Antibody Fv variants against a Desulfovibrionaceae antibiotic biosynthesis monooxygenase

Target sequence: MNHYKIRYIWGPQGRLSATAQEIVEAATLDEALACKSSWPVERSFHGDCAWAKNPGTSLYYVEAWEAVAC

Starting Fv, VH and VL: VH: EVKLVESGGGLVKPGGSLKLSCAASGFDFENFSMSWVRQSPEKRLEWVAEVEAVYGWKYYPDTVTGRFTISRDNAKNILYLEMSSLRSEDTAMYYCTRFKNTREFAIGFDYWGQGTLVTVSA VL: DILLTQSPASLSASVGETVTITCRASENIEKDLAWYQQKQGKSPQLLVYNADKLYEGVPSRFSGSGSDTQFSLKINTLQPEDFGTYYCQHASANVVTFGGGTKLEIK

Folding the sequences together gives this model.
């Protein structure tokens, strides 16, 4: 089991808001995010971050869960 | 209650420097993008700096790029604006403001401080 | 950058009248426009966001409308406390733009 920092992110591109990060135990980034939403997951290049992004938002607006391995 | 209180304004000669402060209270400061907006003697509003809450990106218009630096201290709930190479056209009331969103919409600058006056004059 | 052009630059009206102020964007900004009121000697206050949504505590005599490039703020049954200057505003990813303002004077 690994520890991940999870927060909720929303707002216009360049002007995001977020909740405080919380620590979650899970086997993977995907499992950590799956407790929060069924949204599609995008991974960072090195795989140490992932985002479950709401696909229904407009071009200018972001809504996502962020998980970071640390 | 949300409060934003600016300080550090004053009279300065062209080419001089000032550092403005904005004390924030009544909200989770670290979770909001924060901005400085100035108002000229002619009453025109101009956004001059922003620091984004989530990733810490900083943005400036061309009119102040390279001369102004925004920063924040999330432990103390203070927003700063360092101004250098000041010009007469920088004379304005400087407001601290926060940017608010809902999950569906950008709301905008929902709380403003009272402002601090900066006068640049020979 | 996106320019916001407000009109008129100033107007005078009597208490009880209905007034409309306009803001034109130089390109399509969907509904991403806010309106602010600034009373004499005070800081700006948010009235309307997302073109047509009233911010908390704003009297219902204020209404916003429009989309894309043409936006309006309407004040029904003007009250003495409504005089001041009104600004429209748009924020893109890395730029914030204000309109030039409309000064509303009570006759």
């Amino acid at each position: 089991m690994n520890h991940y920092k999870i927060r909720y992110i929303w707002g216009p591109q360049g002007r995001l808001s977020a909740t405080a990060q919380e620590i979650v135990e899970a086997a993977t980034l995907d499992e950590a995010l799956a407790c929060k939403s069924s949204w599609p997951v995008e991974r960072s290049f090195h795989g140490d971050c992932a985002w479950a992004k709401n696909p229904g938002t407009s071009l200018y607006y972001v809504e996502a869960w962020e998980a970071v391995a640390c | 209650e949300v409060k934003l209180v600016e300080s550090g304004g004053g009279l300065v000669k062209p080419g001089g420097s000032l550092k403005l402060s904005c004390a924030a209270s009544g909200f989770d400061f670290e979770n909001f993008s924060m901005s400085w907006v100035r108002q000229s003697p002619e009453k025109r509003l101009e956004w001059v700096a922003e620091v984004e809450a989530v990733y810490g990106w900083k943005y400036y218009p061309d009119t102040v790029t390279g001369r102004f630096t925004i920063s924040r201290d999330n432990a103390k709930n203070i927003l700063y604006l360092e101004m250098s190479s000041l010009r007469s056209e920088d004379t304005a009331m400087y407001y601290c403001t926060r940017f608010k969103n809902t999950r569906e919409f950008a709301i905008g600058f929902d709380y403003w401080g009272q402002g601090t006056l900066v006068t640049v004059s020979a | 950058d996106i320019l916001l052009t407000q009109s008129p630059a100033s107007l005078s009206a009597s208490v009880g009248e209905t007034v409309t102020i306009t803001c034109r964007a130089s390109e399509n900004i969907e509904k991403d426009l806010a309106w602010y009121q600034q009373k004499q000697g005070k800081s700006p206050q948010l009235l309307v966001y997302n073109a047509d949504k009233l911010y908390e505590g704003v009297p219902s005599r204020f209404s916003g409308s429009g989309s894309d490039t043409q936006f309006s703020l309407k004040i029904n049954t003007l009250q003495p406390e409504d005089f001041g200057t009104y600004y429209c505003q748009h924020a893109s990813a890395n730029v914030v733009t204000f309109g030039g303002g409309t000064k509303l004077e009570i006759k």

The site centres on the target loop from G11 to A20, with neighbouring strand residues and a second loop bearing Y60 and Y61. At the start, VH E50 forms a salt bridge with target R15, CDR-H2 lies along L16, and CDR-H3 covers P12. Binder residues carry VH or VL, unprefixed residues are the target's, and numbering is sequential along each chain. All structures and outcomes are computed, not measured. Each variant is built on the best design so far, called the template.

1. Compared with the template, the binder carrying VH F105Y + VL S92D shows about the same predicted affinity. Either ring at VH 105 only grazes Y61. VL 92 hydrogen-bonds to R15 through its backbone, which serine and aspartate both supply, and the VL A93 backbone joins in. Neither change is kept.

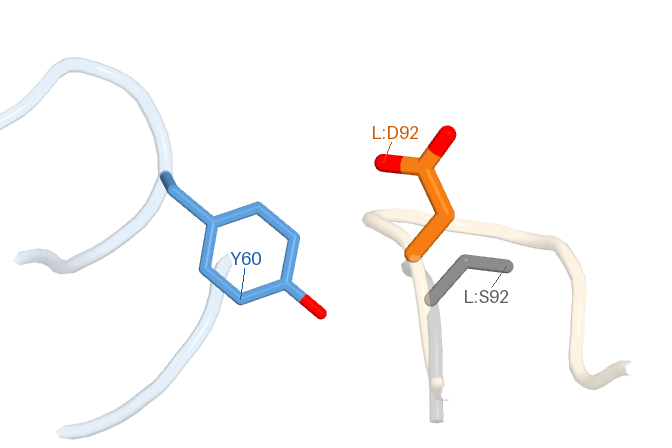
VL S92D beside target Y60, with the old side chain gray, the new one orange and the target blue. Throughout, dashed lines are the polar contacts of just the one model drawn; the discussion ignores those that don't recur across predictions.

2. The VH E50K + VH Y55G variant is expected to lose much of its affinity and is dropped. It yields no reliable model of the complex. Plausibly, lysine repels R15 where glutamate paired with it, while glycine forfeits the tyrosine's packing on L16 and hydrogen bonds to W51 and E66.

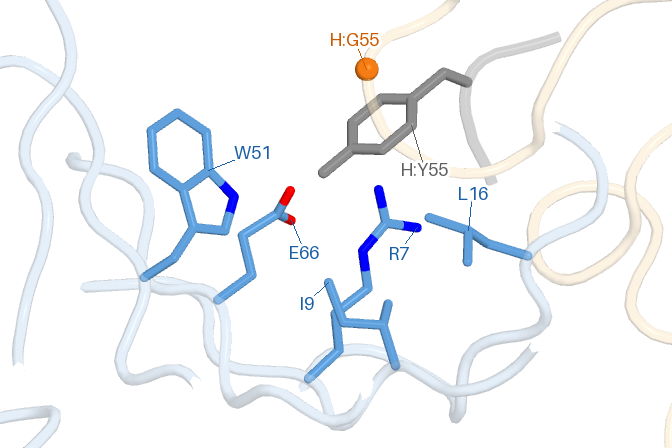
VH Y55G with target L16, W51 and E66.

3. The computed binding call for VH V54A + VH R103P is a gain. The smaller VH A54 leaves S17 and A18 but stays on L16, and its backbone now hydrogen-bonds to R7 and the L16 backbone, suggesting a closer approach. VH 103 trades packing on Y8 for W10 and E63, and proline may also stiffen CDR-H3. Some contacts with P12, Q13 and Y61 lapse elsewhere. Both changes enter the template, their separate shares unknown.

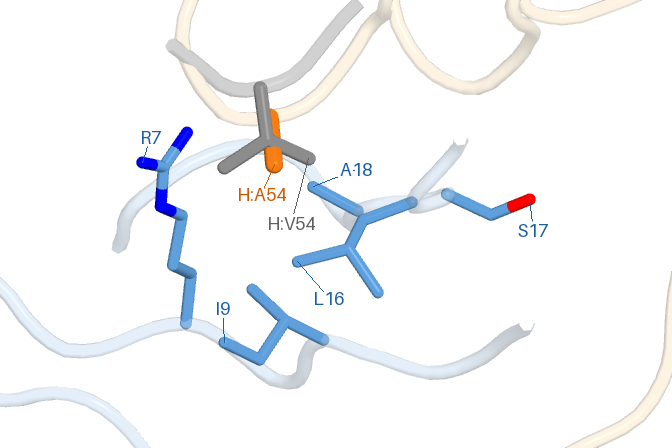
VH V54A with target R7, L16, S17 and A18.

4. The VH N31T + VH E104W + VL V96P variant is predicted to bind better. VH T31 keeps the backbone pairing with A18, adds a hydrogen bond to that backbone, and packs against W10 in place of T19. Threonine's hydroxyl and methyl seem suited to this mixed surface. VH 104 and VL 96 remain marginal to the interface, but no change is tested alone. All three are carried forward.

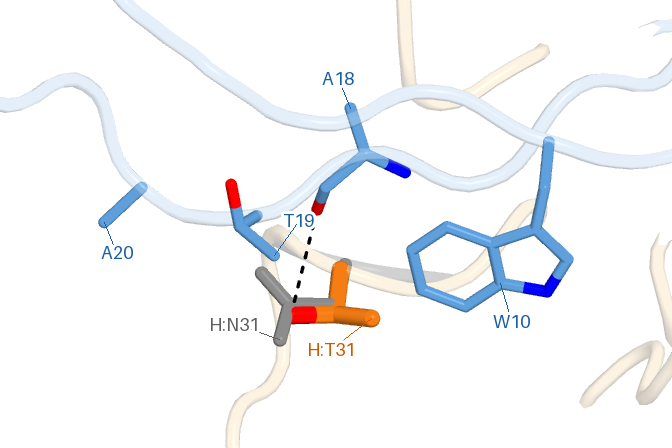
VH N31T with target W10, A18 and T19.

5. VH E50W + VH A54D + VH T102L vs. the template: far weaker in prediction. The Fv docks differently. VH W50 rests on L59 and Y60 instead of pairing with R15, VH D54 bonds to the G14 backbone instead of R7, and VH 102 stays peripheral. Replacing the salt bridge with a bulky ring may drive the shift. The template stands.

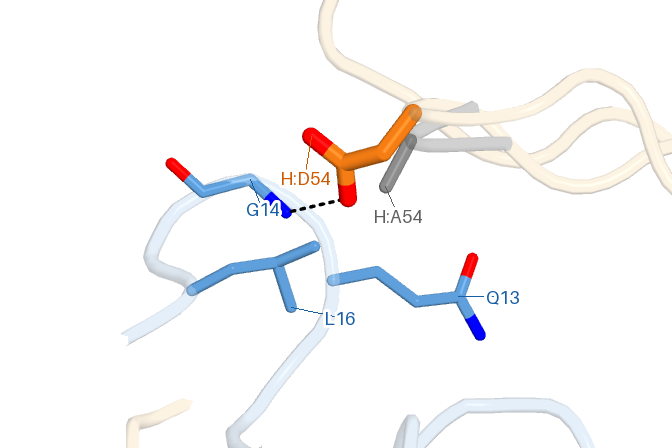
VH A54D with target Q13, G14 and L16, the old binder laid onto the new pose.

6. Compared with the template, the binder carrying VH E50Y + VH Y59H + VH F99E shows a large predicted loss of affinity and is set aside. VH Y50 packs against R15, while VH E99 takes over the salt bridge and gives up packing on P12. VH H59 scarcely reaches G14, and VH N101 loses hydrogen bonds to W10 and R15. Relocating the acid apparently cannot make up for these losses.

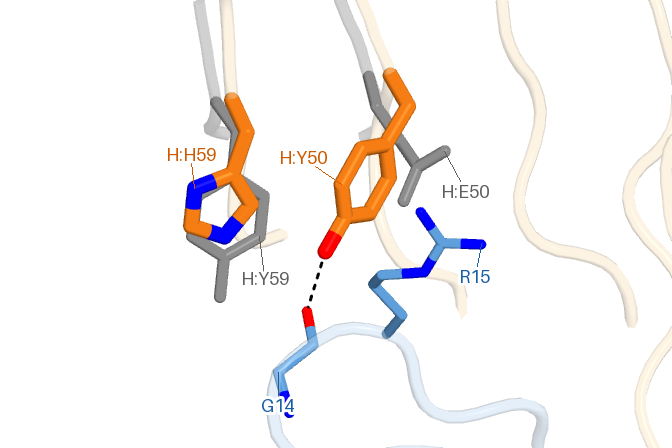
VH E50Y + VH Y59H with target G14 and R15.

7. The VH F105Y + VL A93V variant is expected to roughly keep the template's affinity and is not adopted. VL 93 loses its backbone hydrogen bond to R15 and only brushes P12 and Y60, while VL S92 comes off P12. These contacts seem dispensable here. VH Y105 again just skims Y61.

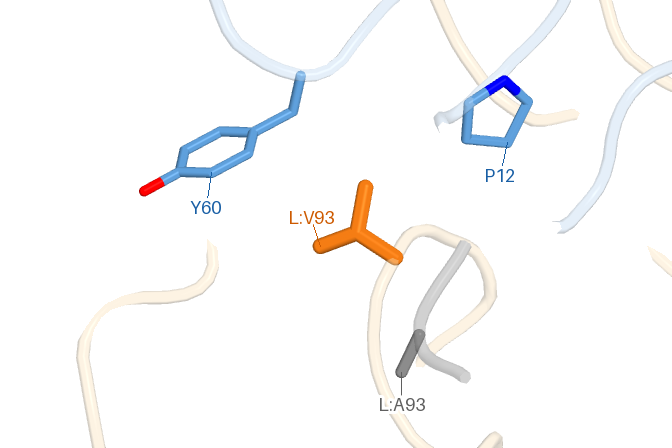
VL A93V with target P12 and Y60.

8. The computed binding call for VH A53D + VL N94Y is a large loss. VH 53 gives up backbone pairing with L16 to sit on S17 and bond to the A18 backbone, while VH T31 loses its bonds to A18 and its packing on W10. The aspartate may disturb the alignment of the backbones. VL Y94 gains contacts along Q13 to R15, but both changes are discarded.

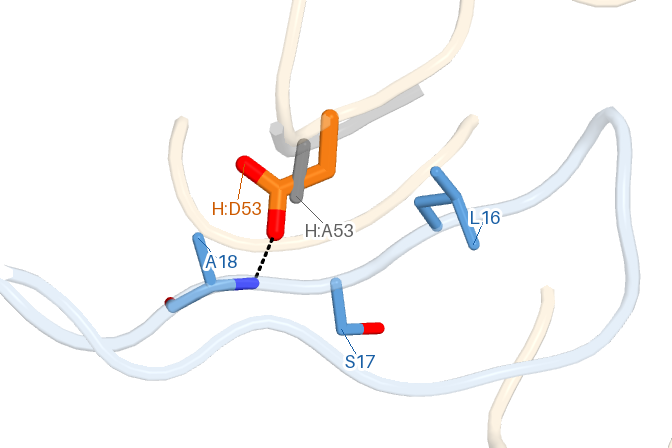
VH A53D with target L16, S17 and A18.

9. The VH Y55G + VH P103R + VH W104G variant is predicted to bind far worse and is dropped. Its placement is uncertain, so the explanation rests on the template. The changes remove the tyrosine that lies on I9, L16 and E66 and the proline that lies on W10 and E63, and the glycines may loosen both binder loops.

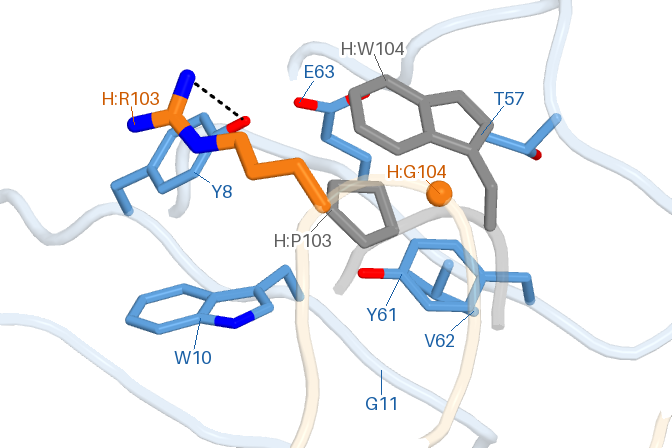
VH P103R + VH W104G with target W10, Y61 and E63.

10. VH E52Q + VH F105L vs. the template: much weaker as modelled. No dependable pose emerges. In the template, VH E52 lies along G14 to L16 and hydrogen-bonds to the L16 backbone. Glutamine is similar in size, so the lost charge near R15 may matter, though leucine could also unsettle CDR-H3. Neither change is kept.

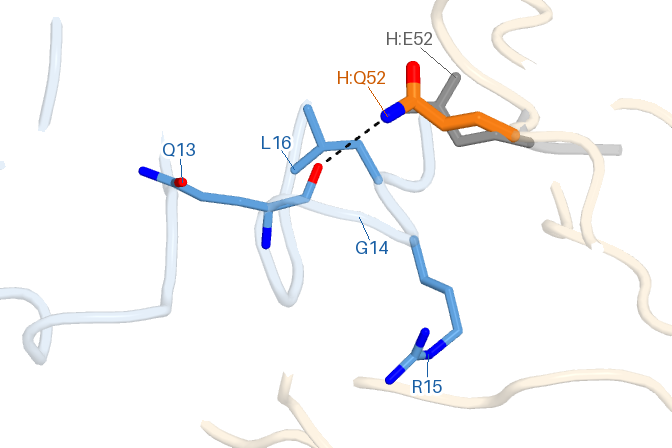
VH E52Q with target G14, R15 and L16.

11. Compared with the template, the binder carrying VH E52F + VH F109W + VL N94Q shows a steep fall in predicted affinity and is discarded. It cannot be placed with confidence. Phenylalanine cannot replace the glutamate's side-chain hydrogen bonding, and tryptophan may crowd the space near R15. VL N94 had only slight contact to lose.

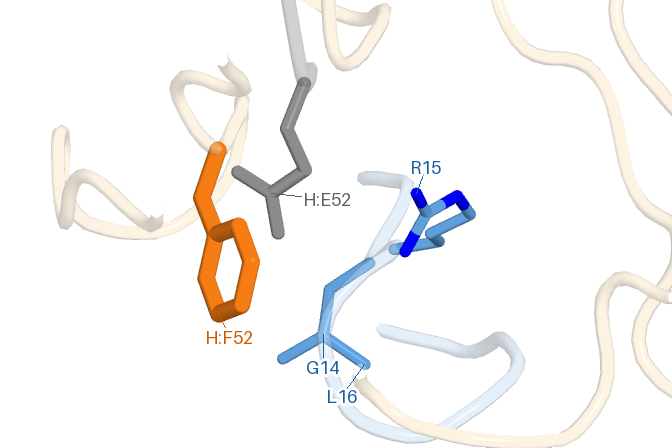
VH E52F with target G14, R15 and L16.

12. The VH F99E + VH A106W + VH F109Q variant is expected to lose affinity. VH 99 exchanges aromatic packing on P12 and R15 for a salt bridge, as in variant 6, which suggests that the ring serves better here. VH W106 keeps the backbone bond to Y61, and VH Q109 has no lasting target contact. VH T31 also comes off W10, and VH Y55 stops packing on E66. The template is unchanged.

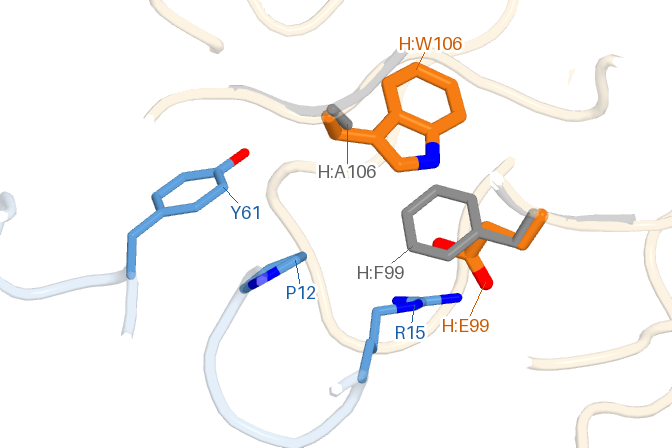
VH F99E + VH A106W with target P12, R15 and Y61.

13. The computed binding call for VH F105Y + VL A91I is a large loss. The pose changes, with VL I91 against L59 and its backbone bond to R15 gone, while VH Y105 grazes Q13. Since VH F105Y is tolerated in variants 1 and 7, the branched, nonpolar isoleucine near R15 is the likelier cause. Neither is retained.

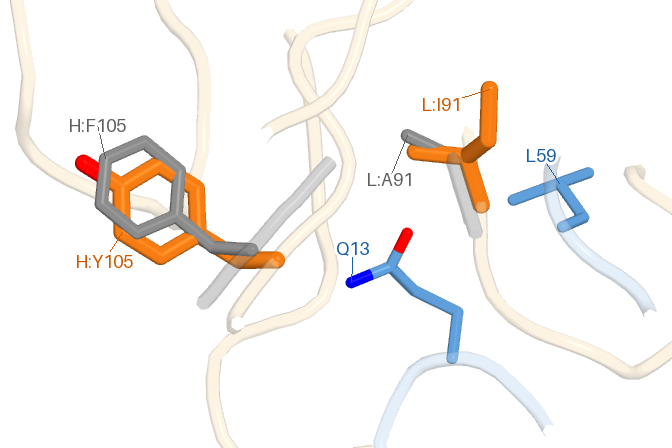
VL A91I + VH F105Y with target Q13 and L59, the old binder laid onto the new pose.

14. The VH N101V + VH P103I + VH W104V variant is predicted to bind much worse and is set aside. No trustworthy complex results. In the template, VH N101 packs against G11 and P12 and hydrogen-bonds to W10, S17 and the R15 backbone. Valine lacks the amide for that network, although losing the nearby proline and tryptophan may also contribute.

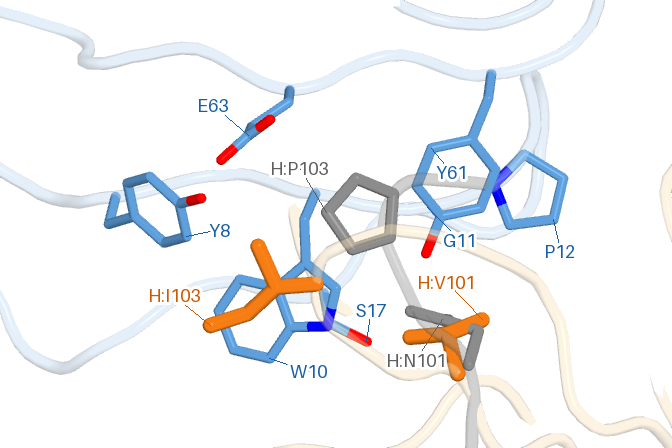
VH N101V + VH P103I with target W10, P12, S17 and E63.

15. VL A91E + VL A93V vs. the template: stronger in prediction. VL E91 keeps the backbone hydrogen bond to R15. VL V93 gives up its own and packs on P12 and Y60, while VL S92 moves from packing on P12 to a backbone bond with R15. The acid may complement R15, though no salt bridge from it is modelled. Variant 7 carried VL A93V without benefit, pointing to the glutamate or the combination. Both join the template.

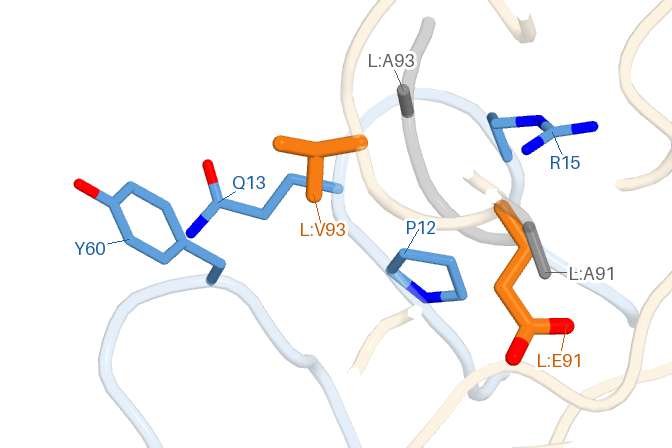
VL A91E + VL A93V with target P12, R15 and Y60.

16. Compared with the template, the binder carrying VH Y55T + VH F105Y shows a large loss of computed affinity and is dropped. Threonine makes none of the tyrosine's contacts with I9, L16, W51 and E66, probably because it is too short. New bonds from VH E52 to the target backbone do not compensate. VH Y105 stays marginal, so the loss likely comes from VH 55.

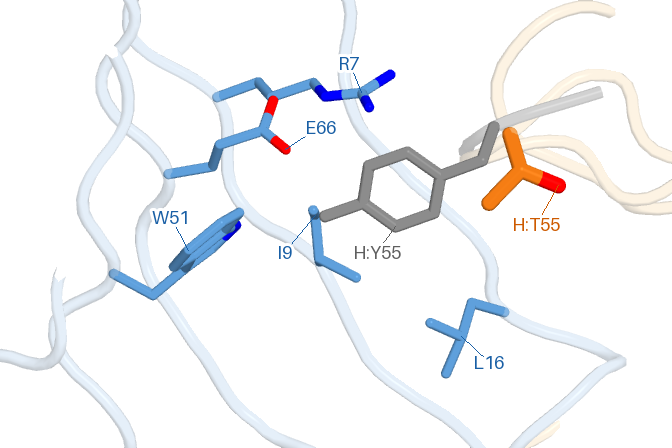
VH Y55T with target I9, L16, W51 and E66.

17. The VH W57Y + VH F105Y variant is expected to keep about the same affinity. Neither ring at VH 57 engages the target steadily, and VH 105 still only brushes Y61. Hydrogen bonds shift around R15 and L16 with no evident net effect, and the template stays.

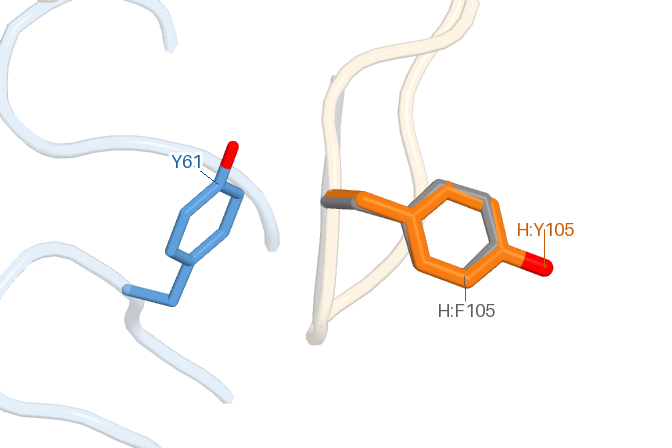
VH F105Y beside target Y61.

18. The computed binding call for VH Y59P + VH F105K is a large loss. Proline loses the tyrosine's packing on G14 and its hydrogen bond to that backbone, and may distort the binder's own strand. Lysine has as little target contact as phenylalanine, so the contacts do not reveal its share. Neither change is kept.

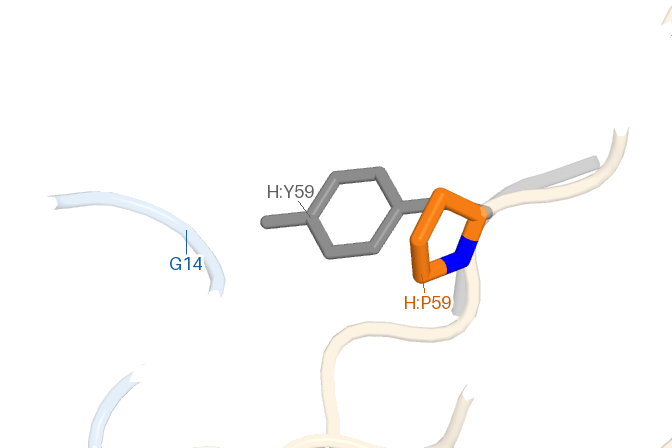
VH Y59P beside target G14.

The best design is variant 15, carrying VH N31T + VH V54A + VH R103P + VH E104W + VL A91E + VL A93V + VL V96P. It is predicted to bind far better than the starting Fv, and its interface is modelled with confidence.

Final Fv: VH: EVKLVESGGGLVKPGGSLKLSCAASGFDFETFSMSWVRQSPEKRLEWVAEVEAAYGWKYYPDTVTGRFTISRDNAKNILYLEMSSLRSEDTAMYYCTRFKNTPWFAIGFDYWGQGTLVTVSA VL: DILLTQSPASLSASVGETVTITCRASENIEKDLAWYQQKQGKSPQLLVYNADKLYEGVPSRFSGSGSDTQFSLKINTLQPEDFGTYYCQHESVNVPTFGGGTKLEIK

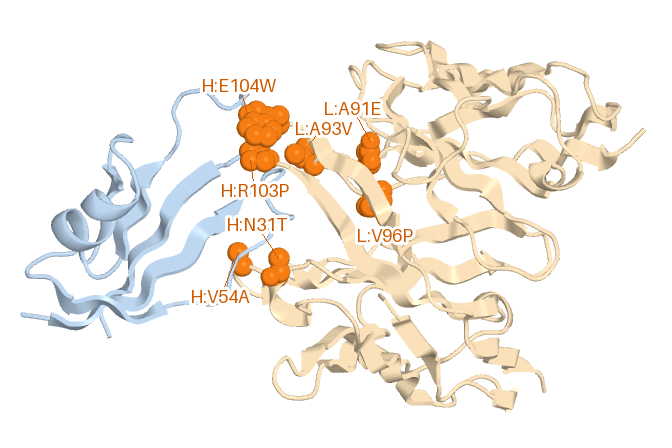
The final complex, with the target pale blue, the binder pale orange and the side chains that differ from the start as orange spheres.

The predictions favor a binder that surrounds target R15 and follows the backbone of its loop. That means glutamate at VH 50 for the salt bridge, glutamate at VH 52 along G14 to L16, phenylalanine at VH 99 over P12 and R15, and backbone hydrogen bonds from CDR-L3. Around this core, they favor tyrosine at VH 55 to reach W51 and E66, tyrosine at VH 59 against G14, and asparagine at VH 101 to link W10, R15 and S17.

The predicted gains come with alanine at VH 54, threonine at VH 31 and proline at VH 103, and with glutamate at VL 91 paired with valine at VL 93. Because the changes come in groups, each preference is an inference. Conservative aromatic swaps at VH 57 and VH 105 appear to offer little. The predictions argue against removing the CDR-H2 acids or tyrosines, replacing VH F99 or the small VH A53 with an acid, and putting branched nonpolar side chains at VH 101 or VL 91.